# Fitting a nanobody to the PUA domain of an archaeal tRNA-guanine transglycosylase

How does a protein hold a surface that is greasy in one spot and charged in the next? The target here is the PUA domain of tRNA-guanine(15) transglycosylase from *Korarchaeum cryptofilum*. Its site exposes oily side chains (L9, F10, F21, F24) beside a positive lysine (K23), a negative aspartate (D66) and two small polar threonines (T18, T19). A binder has to cover the oily parts without stranding the charges. Every structure and every binding outcome below is computed; nothing has been measured in a laboratory.

The target domain: KGRVVVKGLFSDTVARGTTVFVKFVKEADPSIRPKSEVIVVNESDELLATGKAVLSGVEYHQYHPDHPFIIIRRHV

The binder is a nanobody, a single antibody domain that grips with three loops, CDR1 to CDR3. Its residues are counted straight along the chain, not by an antibody numbering scheme.

The starting nanobody: QVQLQESGGGLVQAGGSLRLSCAASGSTSNILDYGWYRQAPGKQRELLASIDIGGYTEYADSVKDRFTISRDNAKNTVYLQINSLKPEDTAVYYCNSFVLISRDYAKTYWGQGTQVTVSS

Backbone model:
Amino acid sequence: KGRVVVKGLFSDTVARGTTVFVKFVKEADPSIRPKSEVIVVNESDELLATGKAVLSGVEYHQYHPDHPFIIIRRHV
Amino acid sequence: QVQLQESGGGLVQAGGSLRLSCAASGSTSNILDYGWYRQAPGKQRELLASIDIGGYTEYADSVKDRFTISRDNAKNTVYLQINSLKPEDTAVYYCNSFVLISRDYAKTYWGQGTQVTVSS
């Protein structure tokens, strides 16, 4: 299962169920493909949410910072 | 909608300092962070510093010993103190804000920029 790390300042926002926008992302597994299930963690590797990717893990860098990356399905 | 207005640029001699301001107006309650950027002629726009709603700051390595970002929440204004200026710092300086419009939609707003010109 692919793993996405969000920047610490956005962790609370994601934990409340907000979409992970490209701007939020510190790093993402390059194996992530669109429609795949992912786990979303903070910089301390603590689980924040699970969701579905709308971009690939290698190409998301090319999208505008306000573009969605992970749509949250469940959150803490 | 958020509107951003930079000010404080100008002509300054090398070694000098300026304080840039970015005043935010409009629907400012959902701003998640502010950033300061610059763009010199023929170069890509580069991130210099950011500050979030909790006061956390980050800096590009190239400027972290000379530039300081801060904000005044009561005035919805973000500042960039730029010290020990060099001719290489000549650029248009922009602020932006990242605004969460809804759970599934965000938008980045940019100011018009303020010119900083550093003479040798």
């Amino acid at each position: 299962k692919g793993r996405v790390v969000v920047k610490g300042l956005f962790s609370d926002t994601v934990a409340r169920g907000t979409t992970v926008f490209v701007k939020f992302v510190k790093e993402a597994d390059p194996s992530i493909r669109p429609k795949s299930e992912v786990i979303v963690v903070n910089e301390s590797d603590e689980l924040l949410a699970t969701g579905k990717a709308v971009l690939s893990g290698v190409e998301y860098h090319q999208y505008h910072p306000d573009h969605p990356f992970i749509i949250i399905r469940r959150h803490v | 909608q958020v509107q951003l207005q930079e000010s404080g640029g100008g002509l300054v001699q090398a070694g000098g300092s300026l304080r840039l301001s970015c005043a935010a107006s409009g629907s400012t309650s959902n701003i998640l962070d502010y950033g300061w950027y610059r763009q010199a002629p023929g170069k890509q726009r580069e991130l210099l510093a950011s500050i979030d709603i909790g006061g956390y700051t980050e800096y590009a390595d190239s400027v972290k010993d000379r530039f300081t970002i801060s904000r005044d929440n009561a005035k919805n204004t973000v500042y960039l103190q730029i010290n020990s200026l060099k001719p290489e710092d000549t650029a248009v300086y922009y602020c932006n804000s990242f605004v969460l419009i809804s759970r599934d939609y965000a938008k980045t707003y940019w100011g018009q920029g303020t010119q900083v010109t550093v003479s040798s």

In its modelled complex, CDR1 places the binder's L32 against the target's F10 and F24, and D33 in a salt bridge with K23. In CDR2, D52 rests on L9. CDR3 does the most: F98 touches F21, K23, F24 and D66; L100 meets T18 and F21; R103 touches G17 and T18 and shares a backbone-to-backbone hydrogen bond with T19; D104 hydrogen-bonds to T19; A106 sits on F21; and T108 uses its backbone to hydrogen-bond to D66. This design is the first template, the version each variant is built from and compared with.

## 1. F98R and R103K

What happens if the binder's F98, in CDR3, becomes a charged arginine (F98R) while R103 in the same loop becomes lysine (R103K)? The modelled interaction gets much weaker, and the template stays as it was. F98 had touched F21, K23, F24 and D66, while R103 had met G17, T18 and T19. The variant has no reliable modelled placement, so its new contacts can't be read. One likely reason is that arginine puts a positive charge where an oily ring had been, close to the target's own K23. The pair doesn't show how much R103K matters.

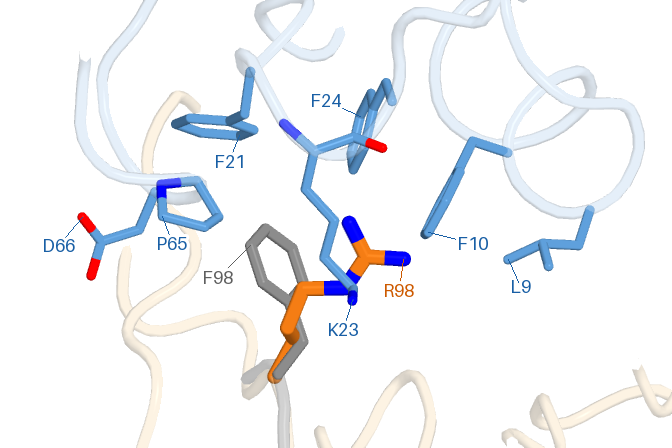
The F98R change laid onto the earlier design's pose, with the old side chain in gray, the new one in orange and target residues including F21, K23, F24 and D66 in blue. The close-ups each come from a single predicted structure, whose polar contacts are dashed; the text follows the consensus of the predictions, so the two can differ.

## 2. D33E and D104E

Can two aspartates each grow by one carbon and keep their jobs, with D33E in CDR1 and D104E in CDR3? This variant is expected to be a weaker binder, so the template is kept. E33 still forms the salt bridge with the target's K23 and also lies against it. E104 loses D104's hydrogen bond to T19 and only grazes T19, F21 and P68, although R103 gains a backbone hydrogen bond to T19. The same charge on a longer arm may not suit position 104, but the two changes came together, so this remains a suspicion.

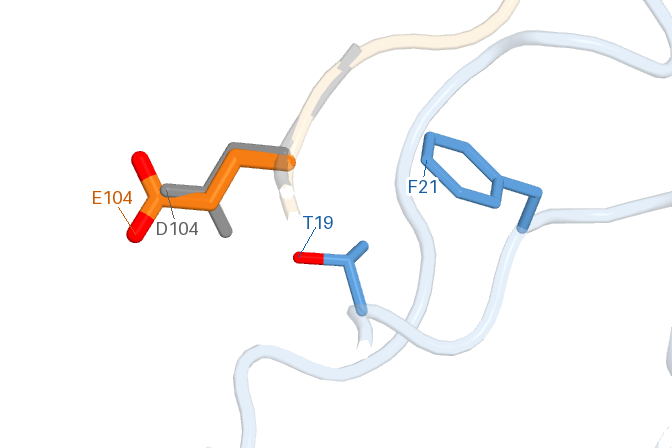
The D104E change beside the target's T19 and F21.

## 3. L100P and K107R

How much freedom does CDR3 have if L100 becomes proline (L100P) and K107 becomes arginine (K107R)? A large predicted loss follows, and the template does not move. L100 had rested on the target's T18 and F21, while K107 had only brushed D66. No dependable pose emerges for the variant. Proline restricts the backbone and is smaller than leucine, so it may disturb both the loop and its oily contact; K107R, which keeps the positive charge, can't be judged separately.

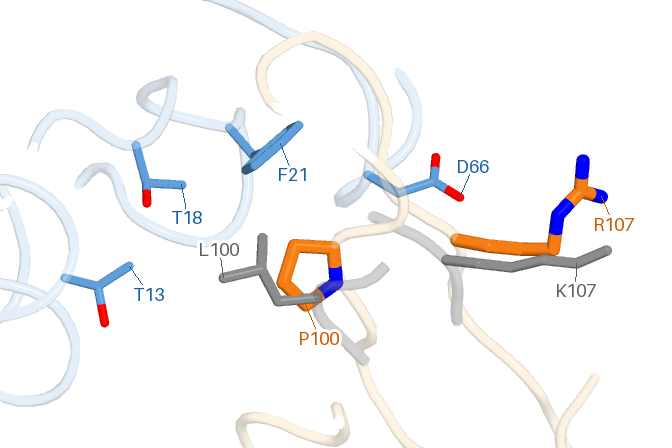
The L100P and K107R changes near the target's T13, T18, F21 and D66.

## 4. D52P and Y105F

Does the binder need the acid at position 52 of CDR2, or the hydroxyl at position 105 of CDR3? D52P and Y105F remove both, and predicted binding is essentially unchanged. The template keeps D52 and Y105. P52 rests on the target's L9 just as D52 did, and F105 grazes F21 just as Y105 did. Since the contacts hardly differ, it seems that neither polar group was doing much here.

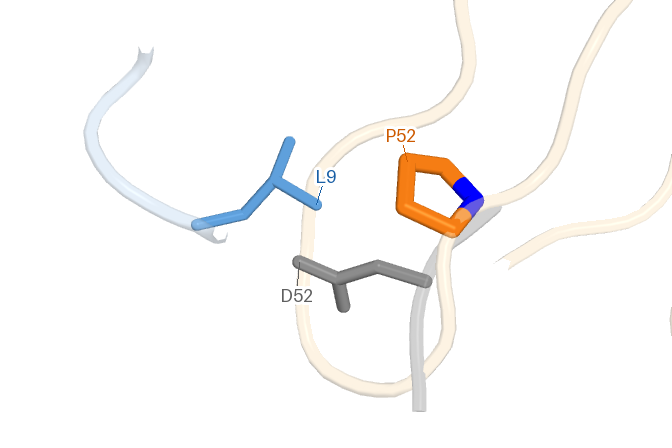
The D52P change beside the target's L9.

## 5. D104Y and Y105R

What if position 104 trades its acid for a large aromatic ring (D104Y), while its neighbor becomes arginine (Y105R)? The modelled interaction gets stronger, and this variant becomes the new template. D104's hydrogen bond to the target's T19 disappears, and Y104 instead rests on I71; R105 only skims F21, as Y105 did. Elsewhere, D33 now touches F10, S50 reaches L9 and Y56 reaches G8, while L32 lets go of F10 and R103 loses its backbone-to-backbone bond with T19. An aromatic ring against an oily isoleucine is a sensible match, though the gain belongs to the pair of changes.

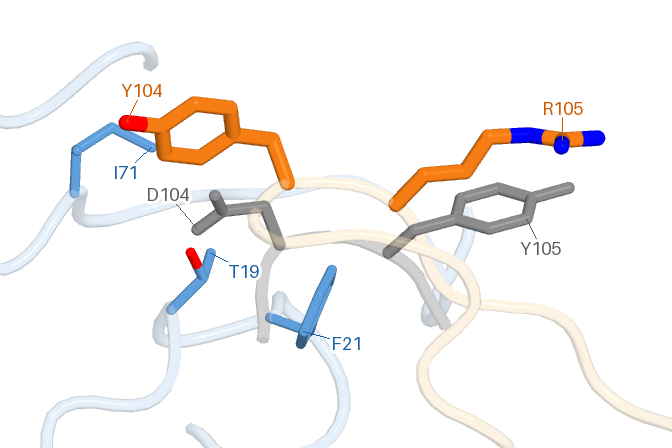
The D104Y and Y105R changes near the target's T19, F21 and I71.

## 6. D52N

Position 52 tolerated proline in place of its acid. What does asparagine do there, as the only change (D52N)? It brings a predicted gain, and N52 is carried forward in the template. D52 only rested on the target's L9; N52 keeps that contact and adds a hydrogen bond from its side chain to L9's backbone. A neutral, polar amide probably suits this backbone partner better than a charged acid does.

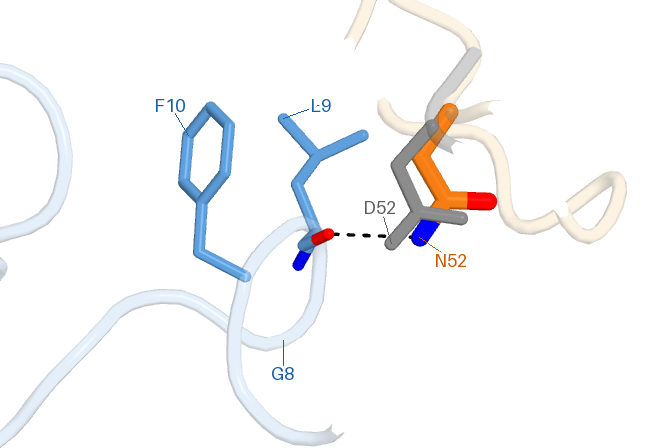
The D52N change beside the target's G8, L9 and F10.

## 7. T108Y

T108, in CDR3, is small and polar. Would a tyrosine, with far more surface, do better (T108Y)? Predicted binding comes out level, so the template keeps T108. The threonine had hydrogen-bonded to the target's D66, partly through its backbone. Y108 gives up those bonds, takes a hydrogen bond to K23 and lies against K23, H64 and P65. It looks like an even trade: new surface contact paid for with lost polar contact.

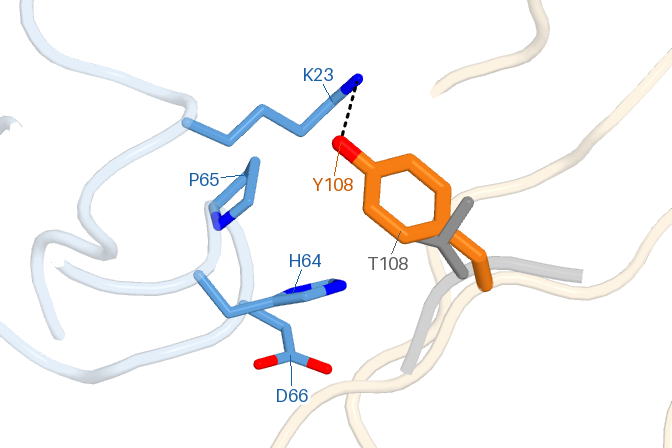
The T108Y change near the target's K23, H64, P65 and D66.

## 8. Y56E and R105T

Suppose Y56 in CDR2 becomes an acid (Y56E), and R105 in CDR3 becomes a small threonine (R105T). Is that a fair exchange? The variant is expected to be a weaker binder, and the template is retained. Y56 had covered the target's G8 and L9. E56 loses both and sits near D12, which carries the same negative charge, and S50 also lets go of L9. T105 skims F21 just as R105 did. Like charges repel, so E56 is the likelier culprit, but the variant doesn't separate the two changes.

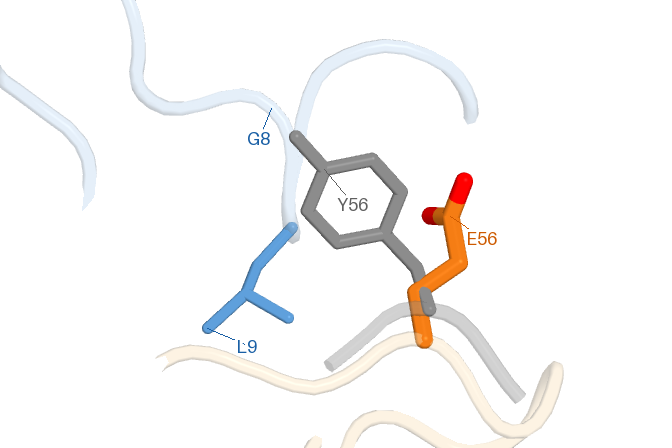
The Y56E change beside the target's G8 and L9.

## 9. S50W and L100I

S50 sits in CDR2 against an oily patch. Can that spot hold a tryptophan (S50W), with L100 in CDR3 reshaped to isoleucine at the same time (L100I)? Predicted binding is much weaker, and the template is unchanged. S50 had touched the target's L9, and L100 had met T18 and F21. The model offers no trustworthy placement for either replacement. Tryptophan is far bulkier than serine and may simply not fit, but L100I could share the blame.

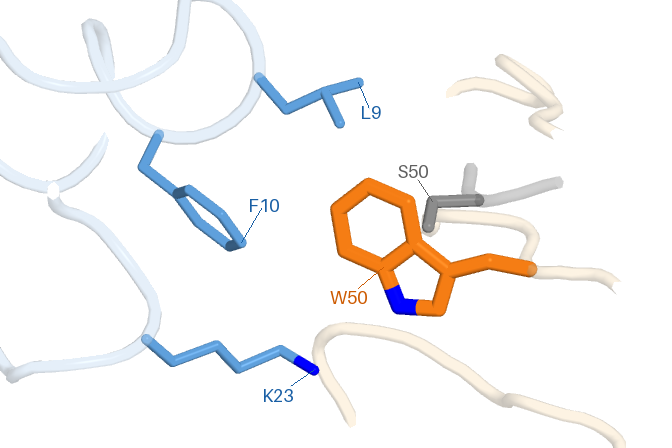
The S50W change near the target's L9, F10 and K23.

## 10. Y56R

Position 56 comes up again, this time alone and with the opposite charge: does arginine serve there (Y56R)? The computed result is a tie, so the template keeps Y56. R56 touches the target's G8 and L9, exactly as the tyrosine did. Long side chains of quite different character can apparently cover this spot, so the aromatic ring itself doesn't seem essential.

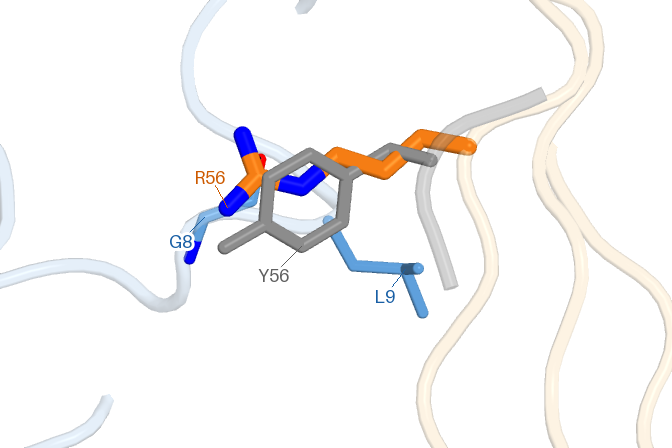
The Y56R change beside the target's G8 and L9.

## 11. I53T and R103E

I53, in CDR2, has no steady contact with the target, and R103, in CDR3, bonds to it through its backbone. Does it matter if they become threonine (I53T) and glutamate (R103E)? The pair is expected to help, and both changes enter the template. Yet the listed contacts stay the same: T53 still has no steady partner, and the backbone at 103 still hydrogen-bonds to the target's T19. The contacts therefore don't explain the gain, nor do they show which change supplies it.

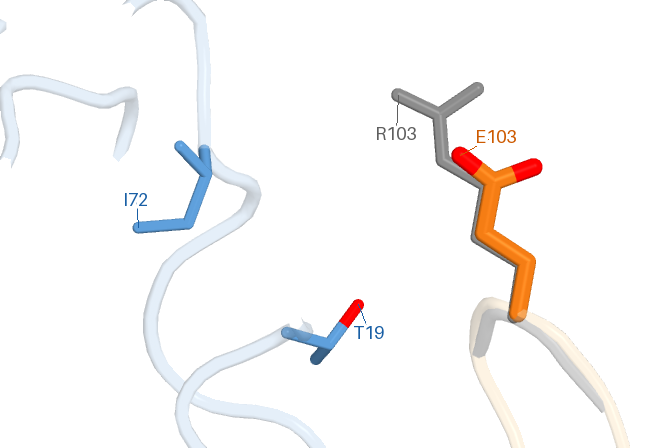
The R103E change near the target's T19 and I72.

## 12. N52S

How much does the amide of N52 contribute? Serine is also polar but shorter, and N52S tests it alone. The modelled interaction gets weaker, so N52 stays in the template. S52 still rests on the target's L9, but the hydrogen bond to L9's backbone is gone. The shorter side chain probably falls short of that partner. Together with D52N, this makes the hydrogen bond the best-supported reason for favoring asparagine here.

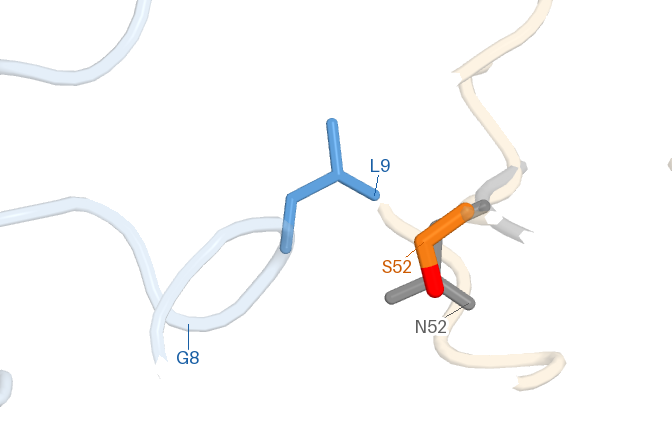
The N52S change beside the target's G8 and L9.

## 13. D33A and A106G

What remains if D33 in CDR1 loses its charge (D33A) and A106 in CDR3 loses its methyl group (A106G)? A predicted loss, and the template holds. D33 had touched the target's F10 and formed the salt bridge with K23; A33 touches L9 and F10 but can't pair with the lysine. G106 merely skims F21 and D66, where A106 had rested on F21. L32 also loses F24, while T108 gains a hydrogen bond to K23. Leaving K23 without its acidic partner is a plausible cost, though the smaller residue at 106 may add to it.

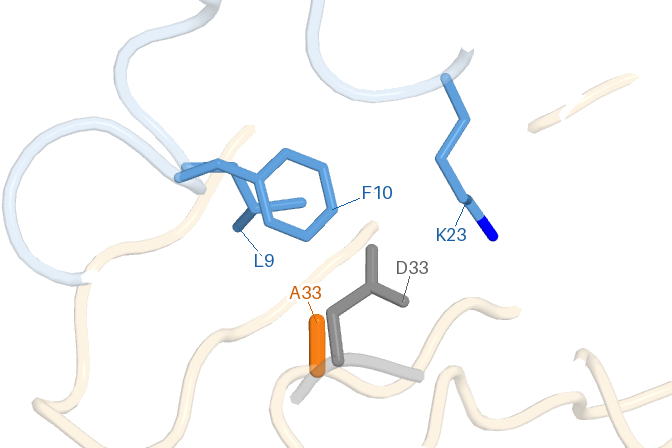
The D33A change near the target's L9, F10 and K23.

## 14. L32F

L32, in CDR1, rests on the target's F24. Would a larger, aromatic side chain grip better (L32F, on its own)? Predicted binding is much weaker, and the template keeps L32. Oddly, F32 touches more of the target than leucine did: T13 and T18 as well as F24. But L100, over in CDR3, loses its contact with T18. The bulkier ring may crowd its neighbors, a reminder that more contacts at one position need not mean a better interface.

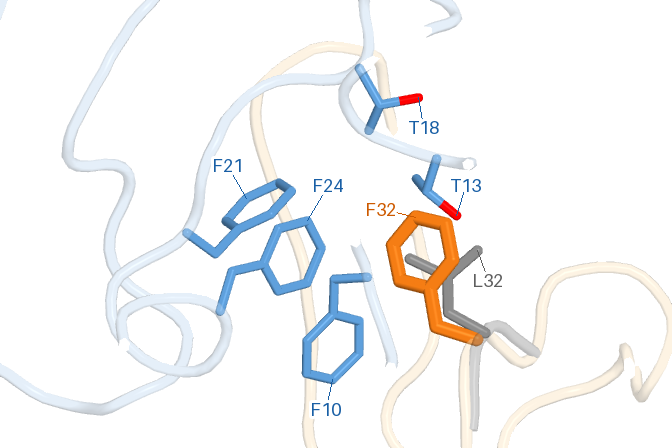
The L32F change near the target's F10, T13, T18, F21 and F24.

## 15. D33S and E58D

Can serine stand in for the acid at position 33 (D33S), while E58 in CDR2 shortens to aspartate (E58D)? The pair brings a large predicted loss, and the template is unaltered. D33 had touched the target's F10 and bridged to K23; E58 had rested on L9 despite lying near E43, another negative charge. Neither replacement has a placement that can be relied on. Serine carries no charge to offer K23, which fits the loss seen with D33A, but E58D may contribute too.

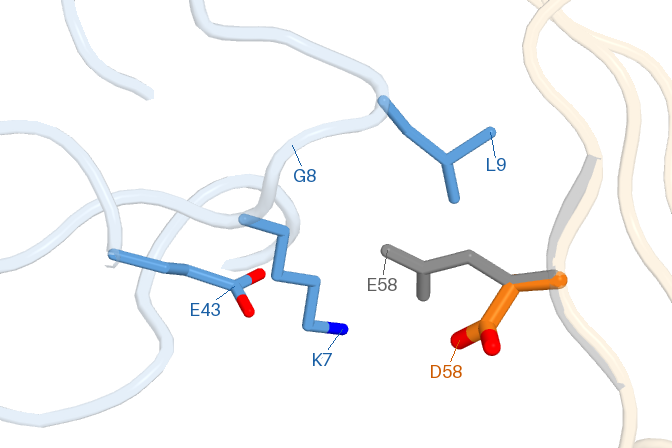
The E58D change laid onto the earlier design's pose, near the target's K7, G8, L9 and E43.

## 16. A106Y and K107Q

Position 106 was paired with a loss when it shrank. Does it welcome something much larger (A106Y), with K107 made neutral beside it (K107Q)? The modelled interaction gets much weaker, and the template stands. A106 had rested on the target's F21, and K107 had just brushed D66. The variant yields no pose worth reading. Tyrosine may be too big for a place that alanine fills, while K107Q removes a positive charge near an acid; the two effects can't be told apart.

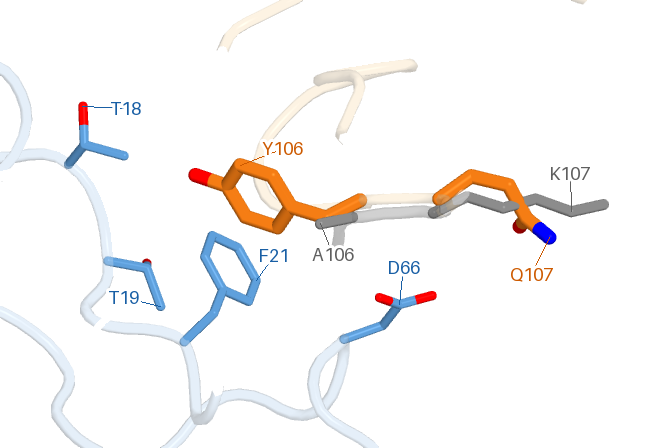
The A106Y and K107Q changes laid onto the earlier design's pose, near the target's T18, T19, F21 and D66.

## 17. E58Q and F98W

If an aromatic ring suits position 98, does a larger one suit it better (F98W), with E58 neutralized in CDR2 (E58Q)? This variant is expected to be a far weaker binder, and the template is kept. F98 had touched the target's F21, K23, F24 and D66, and E58 had rested on L9 near E43. Again the model settles on no clear placement. Tryptophan may be too large for the space phenylalanine occupies. Removing the like charge near E43 brings no visible rescue, but its own effect is hidden.

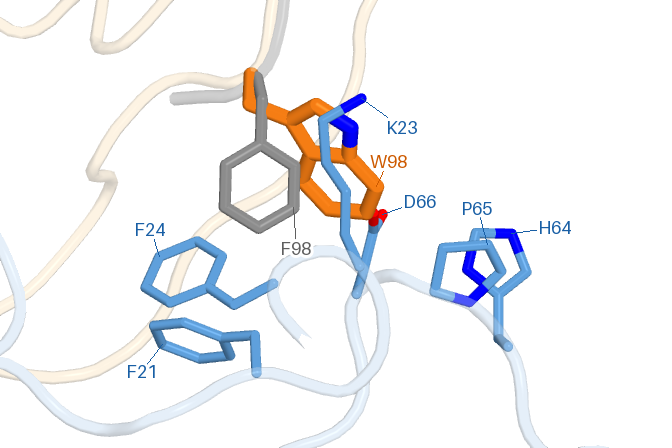
The F98W change laid onto the earlier design's pose, near the target's F21, K23, F24, H64, P65 and D66.

## 18. F98V and Y104N

And if position 98 stays oily but shrinks (F98V), while Y104 becomes a small polar asparagine (Y104N)? The change is expected to hurt badly, and the template is not replaced. F98 had its four contacts, F21, K23, F24 and D66, and Y104 had rested on the target's I71. Valine and asparagine get no credible pose. Both replacements give up an aromatic ring and much of its surface, which probably costs contact at two places at once.

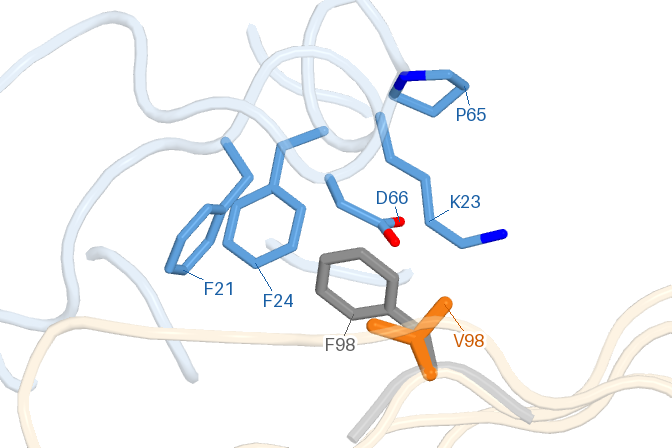
The F98V change laid onto the earlier design's pose, near the target's F21, K23, F24, P65 and D66.

## The design that remains

The template after R103E and I53T is the best of the run, and it is predicted to bind far more strongly than the start. It carries five changes: D52N, I53T, R103E, D104Y and Y105R.

The final nanobody: QVQLQESGGGLVQAGGSLRLSCAASGSTSNILDYGWYRQAPGKQRELLASINTGGYTEYADSVKDRFTISRDNAKNTVYLQINSLKPEDTAVYYCNSFVLISEYRAKTYWGQGTQVTVSS

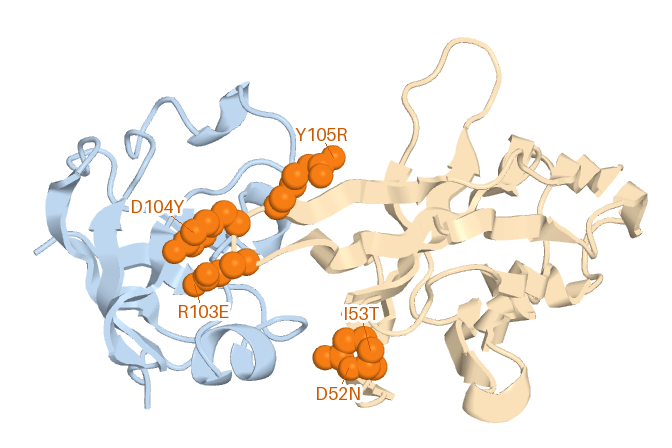
The whole final complex, with the target in pale blue, the binder in pale orange and the side chains that differ from the start shown as orange spheres.

## What this target wants from a binder

The predictions favor an oily center in CDR3. Phenylalanine at 98 covers F21, K23, F24 and D66, and every variant that replaced it, with arginine, tryptophan or valine, fared much worse, though always alongside another change. Leucine at 100, against T18 and F21, shows the same pattern with proline and isoleucine. Position 106 seems to want a small side chain on F21: glycine and tyrosine both came with losses, again in pairs. In CDR1, leucine at 32 is better supported, because phenylalanine failed there alone.

Around that center, polar groups need partners. An acid at 33 answers K23, and aspartate is the safest choice: the variants with glutamate, alanine or serine all lost ground, each with a companion change. The clearest polar lesson is at 52, where asparagine's hydrogen bond to L9's backbone came and went with the predicted gain. At 108, threonine's bonds to D66 and tyrosine's contacts with K23, H64 and P65 look equally good.

At the edges, tyrosine or arginine at 56 covers G8 and L9, while an acid there is best avoided near D12. Tyrosine at 104 reaches I71 and arrived with a gain, shared with Y105R. The benefit of I53T with R103E is worth keeping but remains unexplained. Above all, the predictions advise against adding bulk for its own sake: at 32 it cost a great deal, and at 50, 98 and 106 larger side chains came with large losses.